Q: The target is the acetolactate synthase II small subunit from Gammaproteobacteria.

Target sequence: MRYQFEMTLRRAEGALVRVLGTTERRGFRPLTFEGAAGEDDDRWSLRMTVEGDRAASALQGQLAKLYDCLSVEVQPCR

Starting antibody Fv: VH: QVQLVQSGAEVKKPGASVKVSCKAFGYTFTSHHIHWVRQAPGQGLEWVGWIFPFFDSTNYAQKFQGRVTMTRDTSISTAYMELSRLRSDDTAVYYCARGNDSDKYNDIWGQGTMVTVSS VL: DIQMTQSPSSVSASVGDRVTIACRASESIEDFLNWYQQRPGKAPQLLIYAASNLQSGVPSRFSGSGSGTDFTLTINSLQPEDFATYYCQQPYDSRWTFGGGTKLEIK

The two are predicted to dock like this:
């Protein structure tokens, strides 16, 4: 099953890598990853599509626990 | 000063569409969700949905799926809500409201836009 | 979608009274419960987030409690400016829902 995650993160060194690492460790395969830092903002805005057979709410909960994570939303896709 | 300023009152006939605007001031528009909440006269608050301006992504209440469209123009820091196939029970004040940093509550509200649907 | 049920729908009380307002969720929302105050003719304003945390600038006579499905808002020593409608709201689910509201009228 495929899911789209939308997140905002604090702009900290390694924040993006921690998101991807958490995703893979939880048994989800990243398919797409896009985002940018705002010019006037100290945060990353990020959208990620993943594939996996586990409940997306489990990944959402783990991503939400990252210190870097300000918000995380998830929706099924395809 | 952080604020949201909405477009003026609208009077529409059943079957028409309405598009309400919400202009953001004093913060980075793309970094916060914008929620839309309506309130029929003498009634409670009803969540319509949100838009995240950075990605132009949306999430709508089930009741409004297929009739509501939320958009934005980042060049003028403005969000829009369009409601189609209007009915008399769509008569309400429509608020836009900014989500906080974690998008867990609305910390700044617009003044509201009255939309009246009458034949 | 998660249904939010408030009770009572209205309450009349005197200045100085203690008032409690209940909110029940149709399934567990942990502590993800907000309370808003709406004065007549005004936009809503946040009072309490995450069940029990007062928003900055909110008087200490307001308090919130609960977790899971059952929540309360308490106003100690009711003041004239507390004459308003109060809404609970859950941000736990991707689709937010509000309670039906409790109108507080001052005798």
């Amino acid at each position: 099953m495929r899911y789209q995650f939308e997140m905002t993160l604090r702009r900290a060194e390694g924040a993006l890598v921690r998101v991807l690492g958490t995703t893979e460790r939880r048994g989800f395969r990243p398919l797409t990853f896009e985002g940018a830092a705002g010019e006037d903002d100290d945060r990353w805005s990020l959208r990620m599509t993943v594939e996996g057979d586990r409940a997306a709410s489990a990944l959402q909960g783990q991503l939400a626990k990252l210190y870097d994570c300000l918000s995380v939303e998830v929706q099924p896709c395809r | 000063q952080v604020q949201l300023v909405q477009s003026g009152a609208e009077v529409k006939k059943p079957g028409a569409s309405v598009k309400v605007s919400c202009k953001a001031f004093g913060y980075t528009f793309t970094s916060h969700h914008i929620h839309w909440v309506r309130q029929a006269p003498g009634q409670g608050l009803e969540w319509v949905g949100w838009i995240f301006p950075f990605f132009d992504s949306t999430n709508y209440a089930q009741k409004f799926q297929g009739r509501v469209t939320m958009t934005r123009d980042t060049s003028i820091s403005t969000a829009y809500m369009e409601l189609s196939r209007l009915r008399s029970d769509d008569t309400a004040v429509y608020y836009c409201a900014r989500g906080n940093d974690s998008d867990k509550y609305n910390d700044i509200w617009g003044q509201g836009t009255m939309v009246t649907v009458s034949s | 979608d998660i249904q939010m049920t408030q009770s009572p729908s209205s309450v009349s009380a005197s200045v100085g009274d203690r008032v409690t307002i209940a909110c029940r969720a149709s399934e567990s929302i942990e502590d993800f419960l907000n309370w808003y105050q709406q004065r007549p003719g005004k936009a809503p304003q946040l009072l309490i987030y995450a069940a029990s945390n007062l928003q900055s600038g909110v008087p200490s006579r307001f308090s919130g409690s609960g977790s899971g499905t059952d929540f309360t808002l308490t106003i100690n020593s009711l003041q004239p400016e507390d004459f308003a409608t109060y809404y609970c709201q859950q941000p736990y689910d991707s689709r937010w829902t509000f309670g039906g509201g409790t109108k507080l009228e001052i005798k």

A: All structures and binding effects here come from computation rather than measurement.

Q: Numbering each chain sequentially, with H: and L: marking the antibody's heavy and light chains and target residues unprefixed, what does H:D101→Y do?

A: The predicted effect is strongly negative. This CDR-H3 aspartate forms a salt bridge with target R43, while the tyrosine variant has no reliable pose. The bulky, neutral ring probably gives up the charge pairing without supplying a useful substitute.

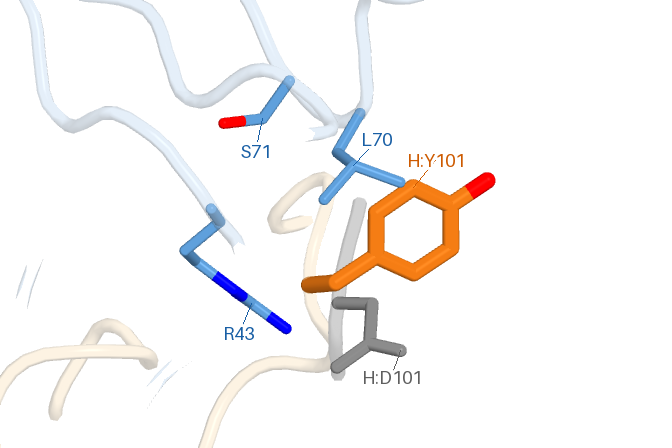
H:D101→Y overlaid on the starting pose, with the old side chain gray, the new one orange, and target R43, L70 and S71 blue. In every panel, a dashed line is a polar contact in that particular model; the description keeps to bonds found in a majority of the models.

Q: What about H:D103→N, in the same loop?

A: It scores above the start and becomes the working design. The aspartate sits close to target E73, acid against acid, whereas asparagine hydrogen-bonds to it. Trading repulsion for a bond at nearly the same size likely explains the gain, even though H:S31 loses a backbone hydrogen bond to R43.

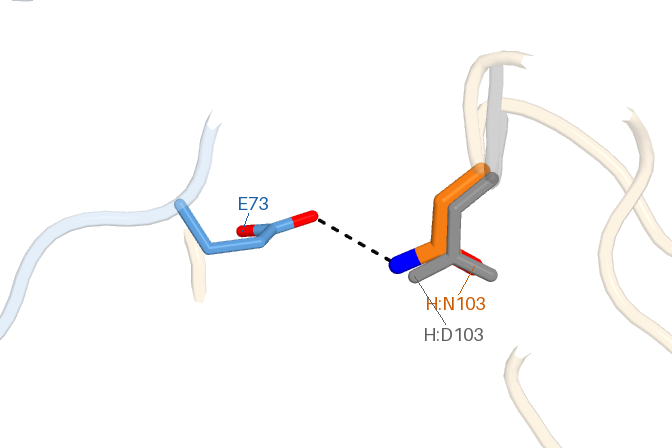
H:D103→N beside target E73.

Q: How does H:F55→D fare in CDR-H2?

A: By the model, it is much less likely to bind. The phenylalanine lies against target E6, E34, S45, L46 and R47, with a backbone hydrogen bond to R47. With aspartate, no dependable complex emerges. It plausibly covers too little surface and brings negative charge near two glutamates.

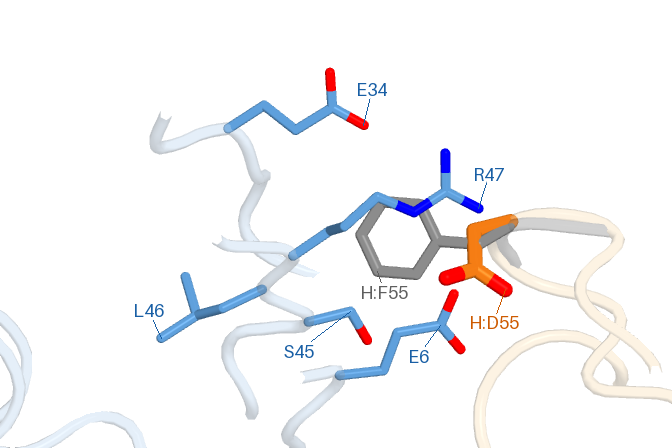
H:F55→D overlaid on the working design's pose, near target E6, E34, S45, L46 and R47.

Q: And H:D56→G/L:D93→S?

A: The predicted effect is positive, so both mutations join the working design. Neither position, in CDR-H2 and CDR-L3 respectively, touches the target consistently before or after. The contacts therefore don't explain the gain, and neither mutation can be credited alone.

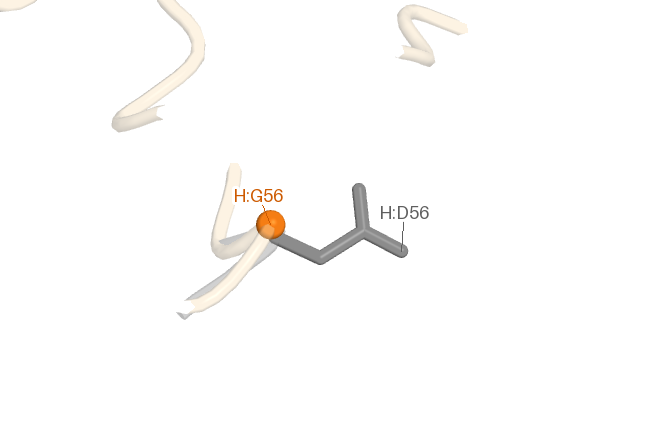
H:D56→G, with no target residue close enough to show.

Q: What happens with H:F55→Y/H:S102→E?

A: The pair scores far below the working design. H:F55 has its broad packing, and H:S102 in CDR-H3 only grazes target L70 and S71, but the variant cannot be placed with confidence. The added hydroxyl, the added acid or both could be responsible.

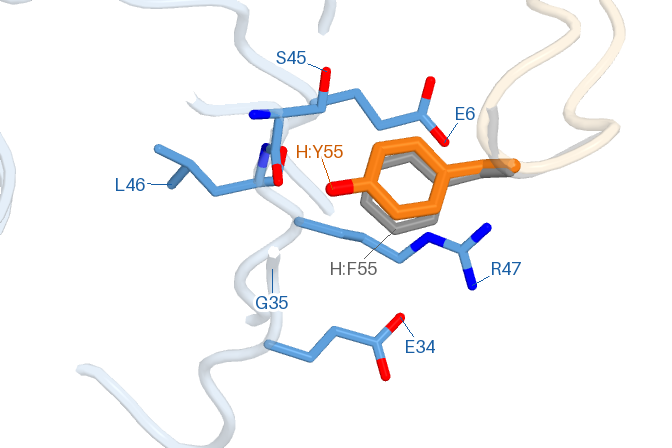
H:F55→Y overlaid on the working design's pose, near target E6, E34, S45 and R47.

Q: What does H:F54→M/H:N103→Y give?

A: Binding is predicted to be much weaker. Beforehand, the H:F54 ring in CDR-H2 rests on target A36 and S45, and H:N103 hydrogen-bonds to E73. Afterward the pose is uncertain. Two contact sites change together, so this trial cannot divide the blame.

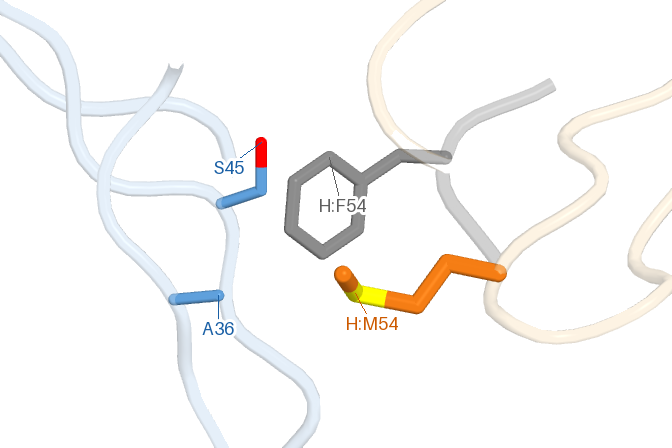
H:F54→M beside target A36 and S45.

Q: How about H:F55→W/H:N59→Q, both in CDR-H2?

A: It scores about level with the working design, which stays as it is. Tryptophan covers the same target residues as phenylalanine, though the backbone hydrogen bond to R47 disappears. Glutamine brushes Q75 just as asparagine does. The patch under H:55 seems able to accept a larger aromatic ring.

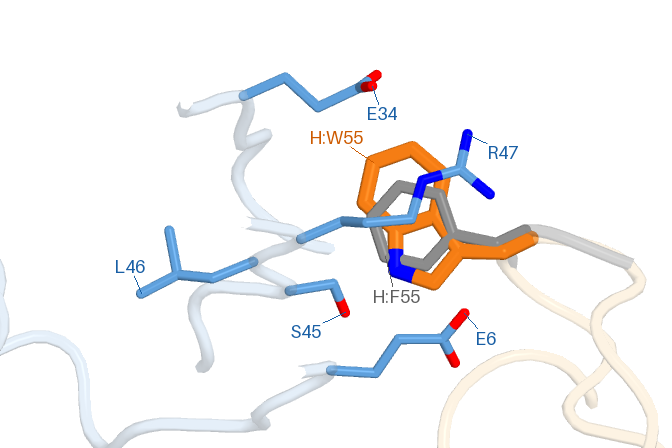
H:F55→W among target E6, E34, S45, L46 and R47.

Q: And H:F55→R/H:S102→A?

A: This has a large negative predicted effect, with no trustworthy pose. Arginine might seem suited to target E6 and E34, but it replaces a well-packed ring and puts positive charge near R47. Alanine also removes the hydroxyl of a serine lightly touching L70 and S71, so the cause remains open.

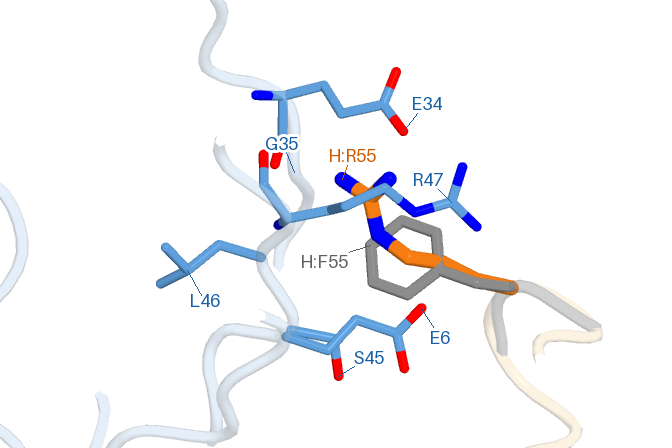
H:F55→R overlaid on the working design's pose, near target E6, E34, S45 and R47.

Q: What comes of H:H32→Q/H:F55→N?

A: The model makes this variant far less likely to bind and cannot settle its position. H:H32 in CDR-H1 only skims target R43, while H:F55 packs extensively. Swapping that ring for a small amide is the likelier cause, in line with the aspartate result, though it isn't isolated here.

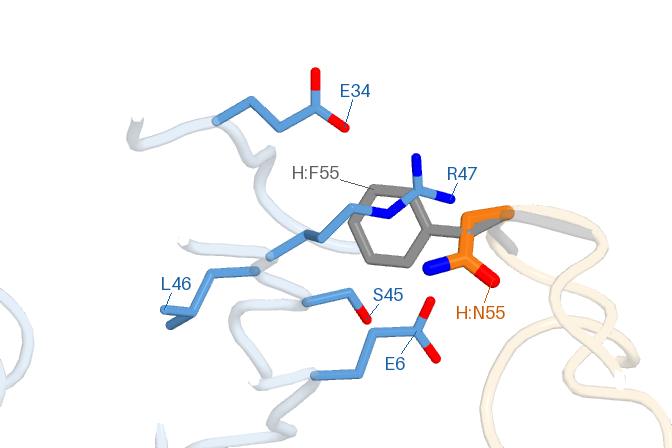
H:F55→N overlaid on the working design's pose, near target E6, E34, S45, L46 and R47.

Q: What does H:N103→Y do by itself?

A: It scores far below the working design. Asparagine's hydrogen bond to target E73 gives way to an unresolved pose, suggesting that a compact amide fits where a large ring doesn't. This mutation could account for the earlier loss with H:F54→M, leaving methionine's own effect unknown.

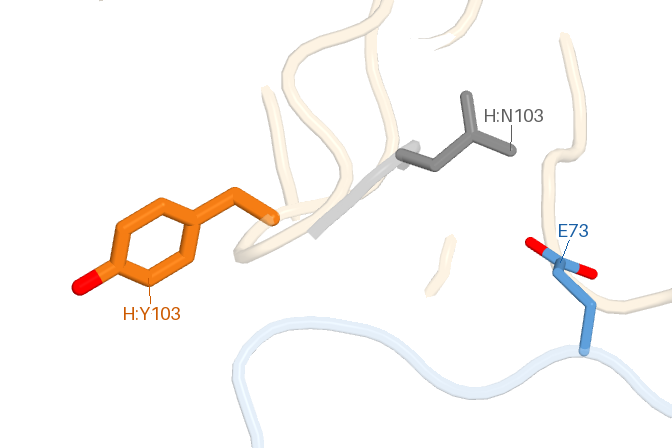
H:N103→Y overlaid on the working design's pose, beside target E73.

Q: And H:F54→N?

A: It is predicted to bind much more weakly. Asparagine makes a hydrogen bond to target S45, but the ring's packing against A36 and S45 goes, and neighboring H:F55 loses touch with E34. The polar bond apparently cannot repay the lost nonpolar contact.

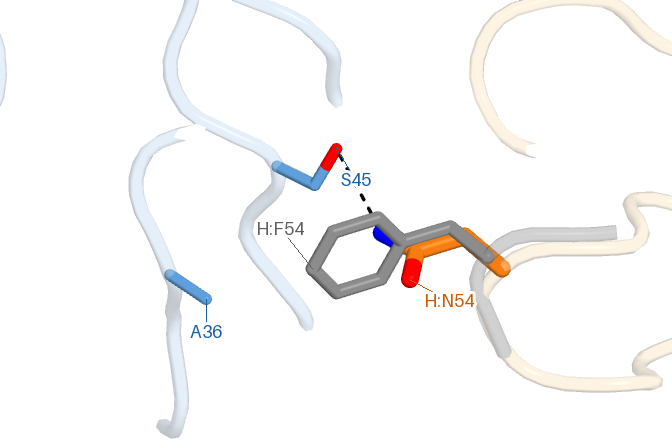
H:F54→N beside target A36 and S45.

Q: How does H:S31→D/H:S102→A turn out?

A: The predicted effect is sharply negative, and no convincing arrangement appears. H:S31 in CDR-H1 hydrogen-bonds to target D41, next to E39 and D40, so an aspartate there would plausibly be repelled. However, H:S102→A, beside L70 and S71, appears only in pairs that fare badly and may contribute.

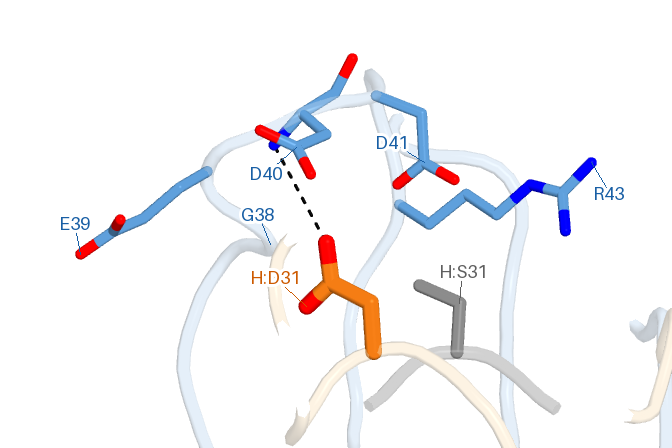
H:S31→D near target G38, E39, D40, D41 and R43.

Q: What about H:G99→K/H:D101→E in CDR-H3?

A: This variant is predicted to bind much more tightly and becomes the working design. Where glycine has no lasting contact, lysine forms a salt bridge with target E73. The pose shifts, and H:101 gives up its salt bridge with R43. The longer glutamate instead lies against A64, C69, L70, S71 and V72, with a hydrogen bond between its backbone and that of L70.

Elsewhere, H:H32 settles against L70 and S71, and H:S31 exchanges its bond to D41 for a backbone hydrogen bond to T8. H:F52 loses contact with T8, as does H:F55 with E34. The new glutamate is also near E73, a repulsion the lysine may offset. The gain belongs to the pair, since neither mutation is tested alone.

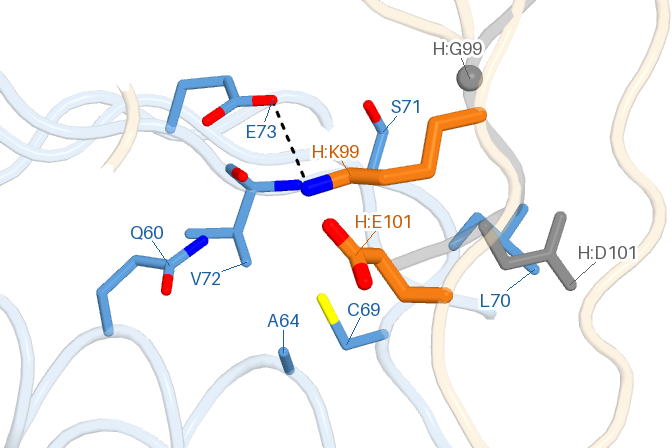
H:G99→K/H:D101→E near target A64, C69, L70, S71, V72 and E73, with the earlier binder laid onto the variant's pose.

Q: What is the effect of H:H32→L/H:W50→Y?

A: It scores far below the new working design. Leucine keeps the histidine's contact with target L70 but not S71. In CDR-H2, tryptophan spans E73 and Q75, while tyrosine keeps E73 and hydrogen-bonds to the V74 backbone. H:N59 also loses Q75. The reduced packing may outweigh the added polar contacts, which include a salt bridge from L:E30 to K65 and a hydrogen bond from L:S94 to Q60.

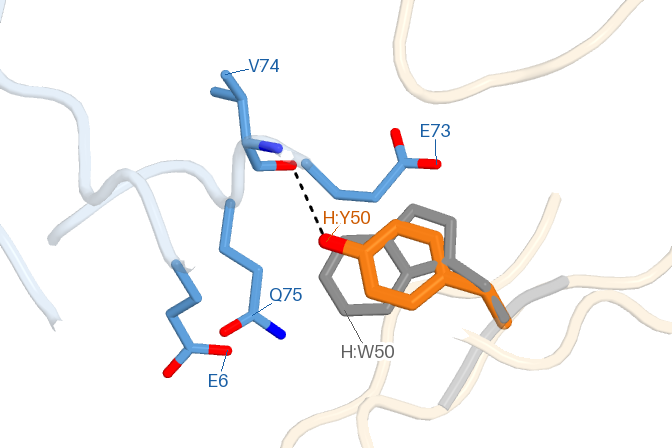
H:W50→Y near target E6, E73, V74 and Q75.

Q: And H:H33→F/H:S102→R?

A: The model rates it less likely to bind, so it isn't kept. H:H33 in CDR-H1 hydrogen-bonds to target S71 and rests along S71, V72 and E73. Phenylalanine touches E6, S71 and E73 without those bonds. Arginine makes a backbone hydrogen bond with L70, where serine only brushes Y67 and C69.

Other contacts with D41 and S45 appear, but H:H32 loses L70 and S71, and H:W50 loses Q75. A looser hold on that strand may explain the drop, though the two mutations cannot be separated.

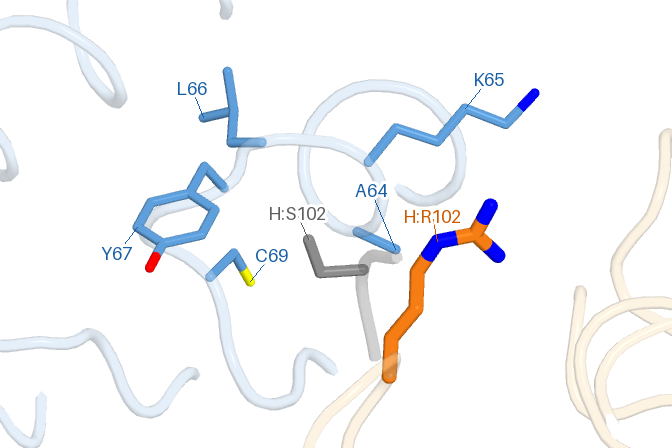
H:S102→R near target A64, K65, L66, Y67 and C69.

Q: Which design ranks highest overall?

A: The one carrying H:D56→G/H:G99→K/H:D101→E/H:D103→N/L:D93→S. It is predicted to bind far more tightly than the start, with a confidently modelled interface.

Its sequence: VH: QVQLVQSGAEVKKPGASVKVSCKAFGYTFTSHHIHWVRQAPGQGLEWVGWIFPFFGSTNYAQKFQGRVTMTRDTSISTAYMELSRLRSDDTAVYYCARKNESNKYNDIWGQGTMVTVSS VL: DIQMTQSPSSVSASVGDRVTIACRASESIEDFLNWYQQRPGKAPQLLIYAASNLQSGVPSRFSGSGSGTDFTLTINSLQPEDFATYYCQQPYSSRWTFGGGTKLEIK

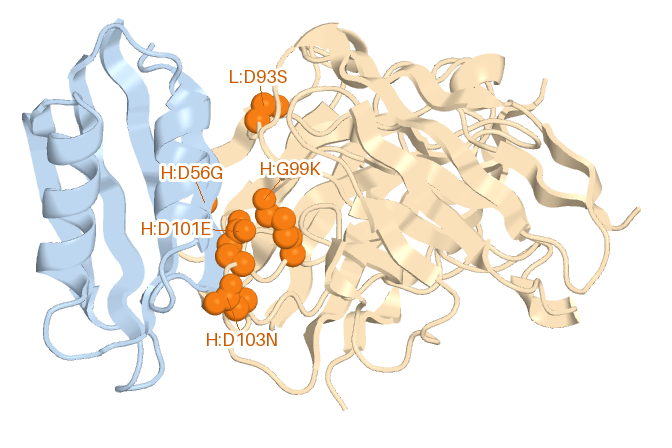
The whole final complex, with the target pale blue, the binder pale orange, and side chains that differ from the start as orange spheres.

Q: What does this target want from a binder?

A: The predictions favor a close hold on the target strand from L70 to Q75. Its E73 takes a positive partner in H:K99 and hydrogen bonds from H:H35 and L:S94. Alongside that lysine, H:E101 supplies packing and a backbone bond, while H:H32, H:H33 and H:W50 cover the strand with rings. L:D31 adds a salt bridge to K65 on the nearby helix.

They also favor aromatic packing over target E6 and S45 to R47, with phenylalanine at H:54 and phenylalanine or possibly tryptophan at H:55. At H:103 they prefer a small neutral amide, although these three positions are compared only before the pose shifts.

The clearest things to avoid are aspartate at H:55 or H:103, tyrosine at H:101 or H:103, and trading a packed ring for a lone hydrogen bond, as at H:54.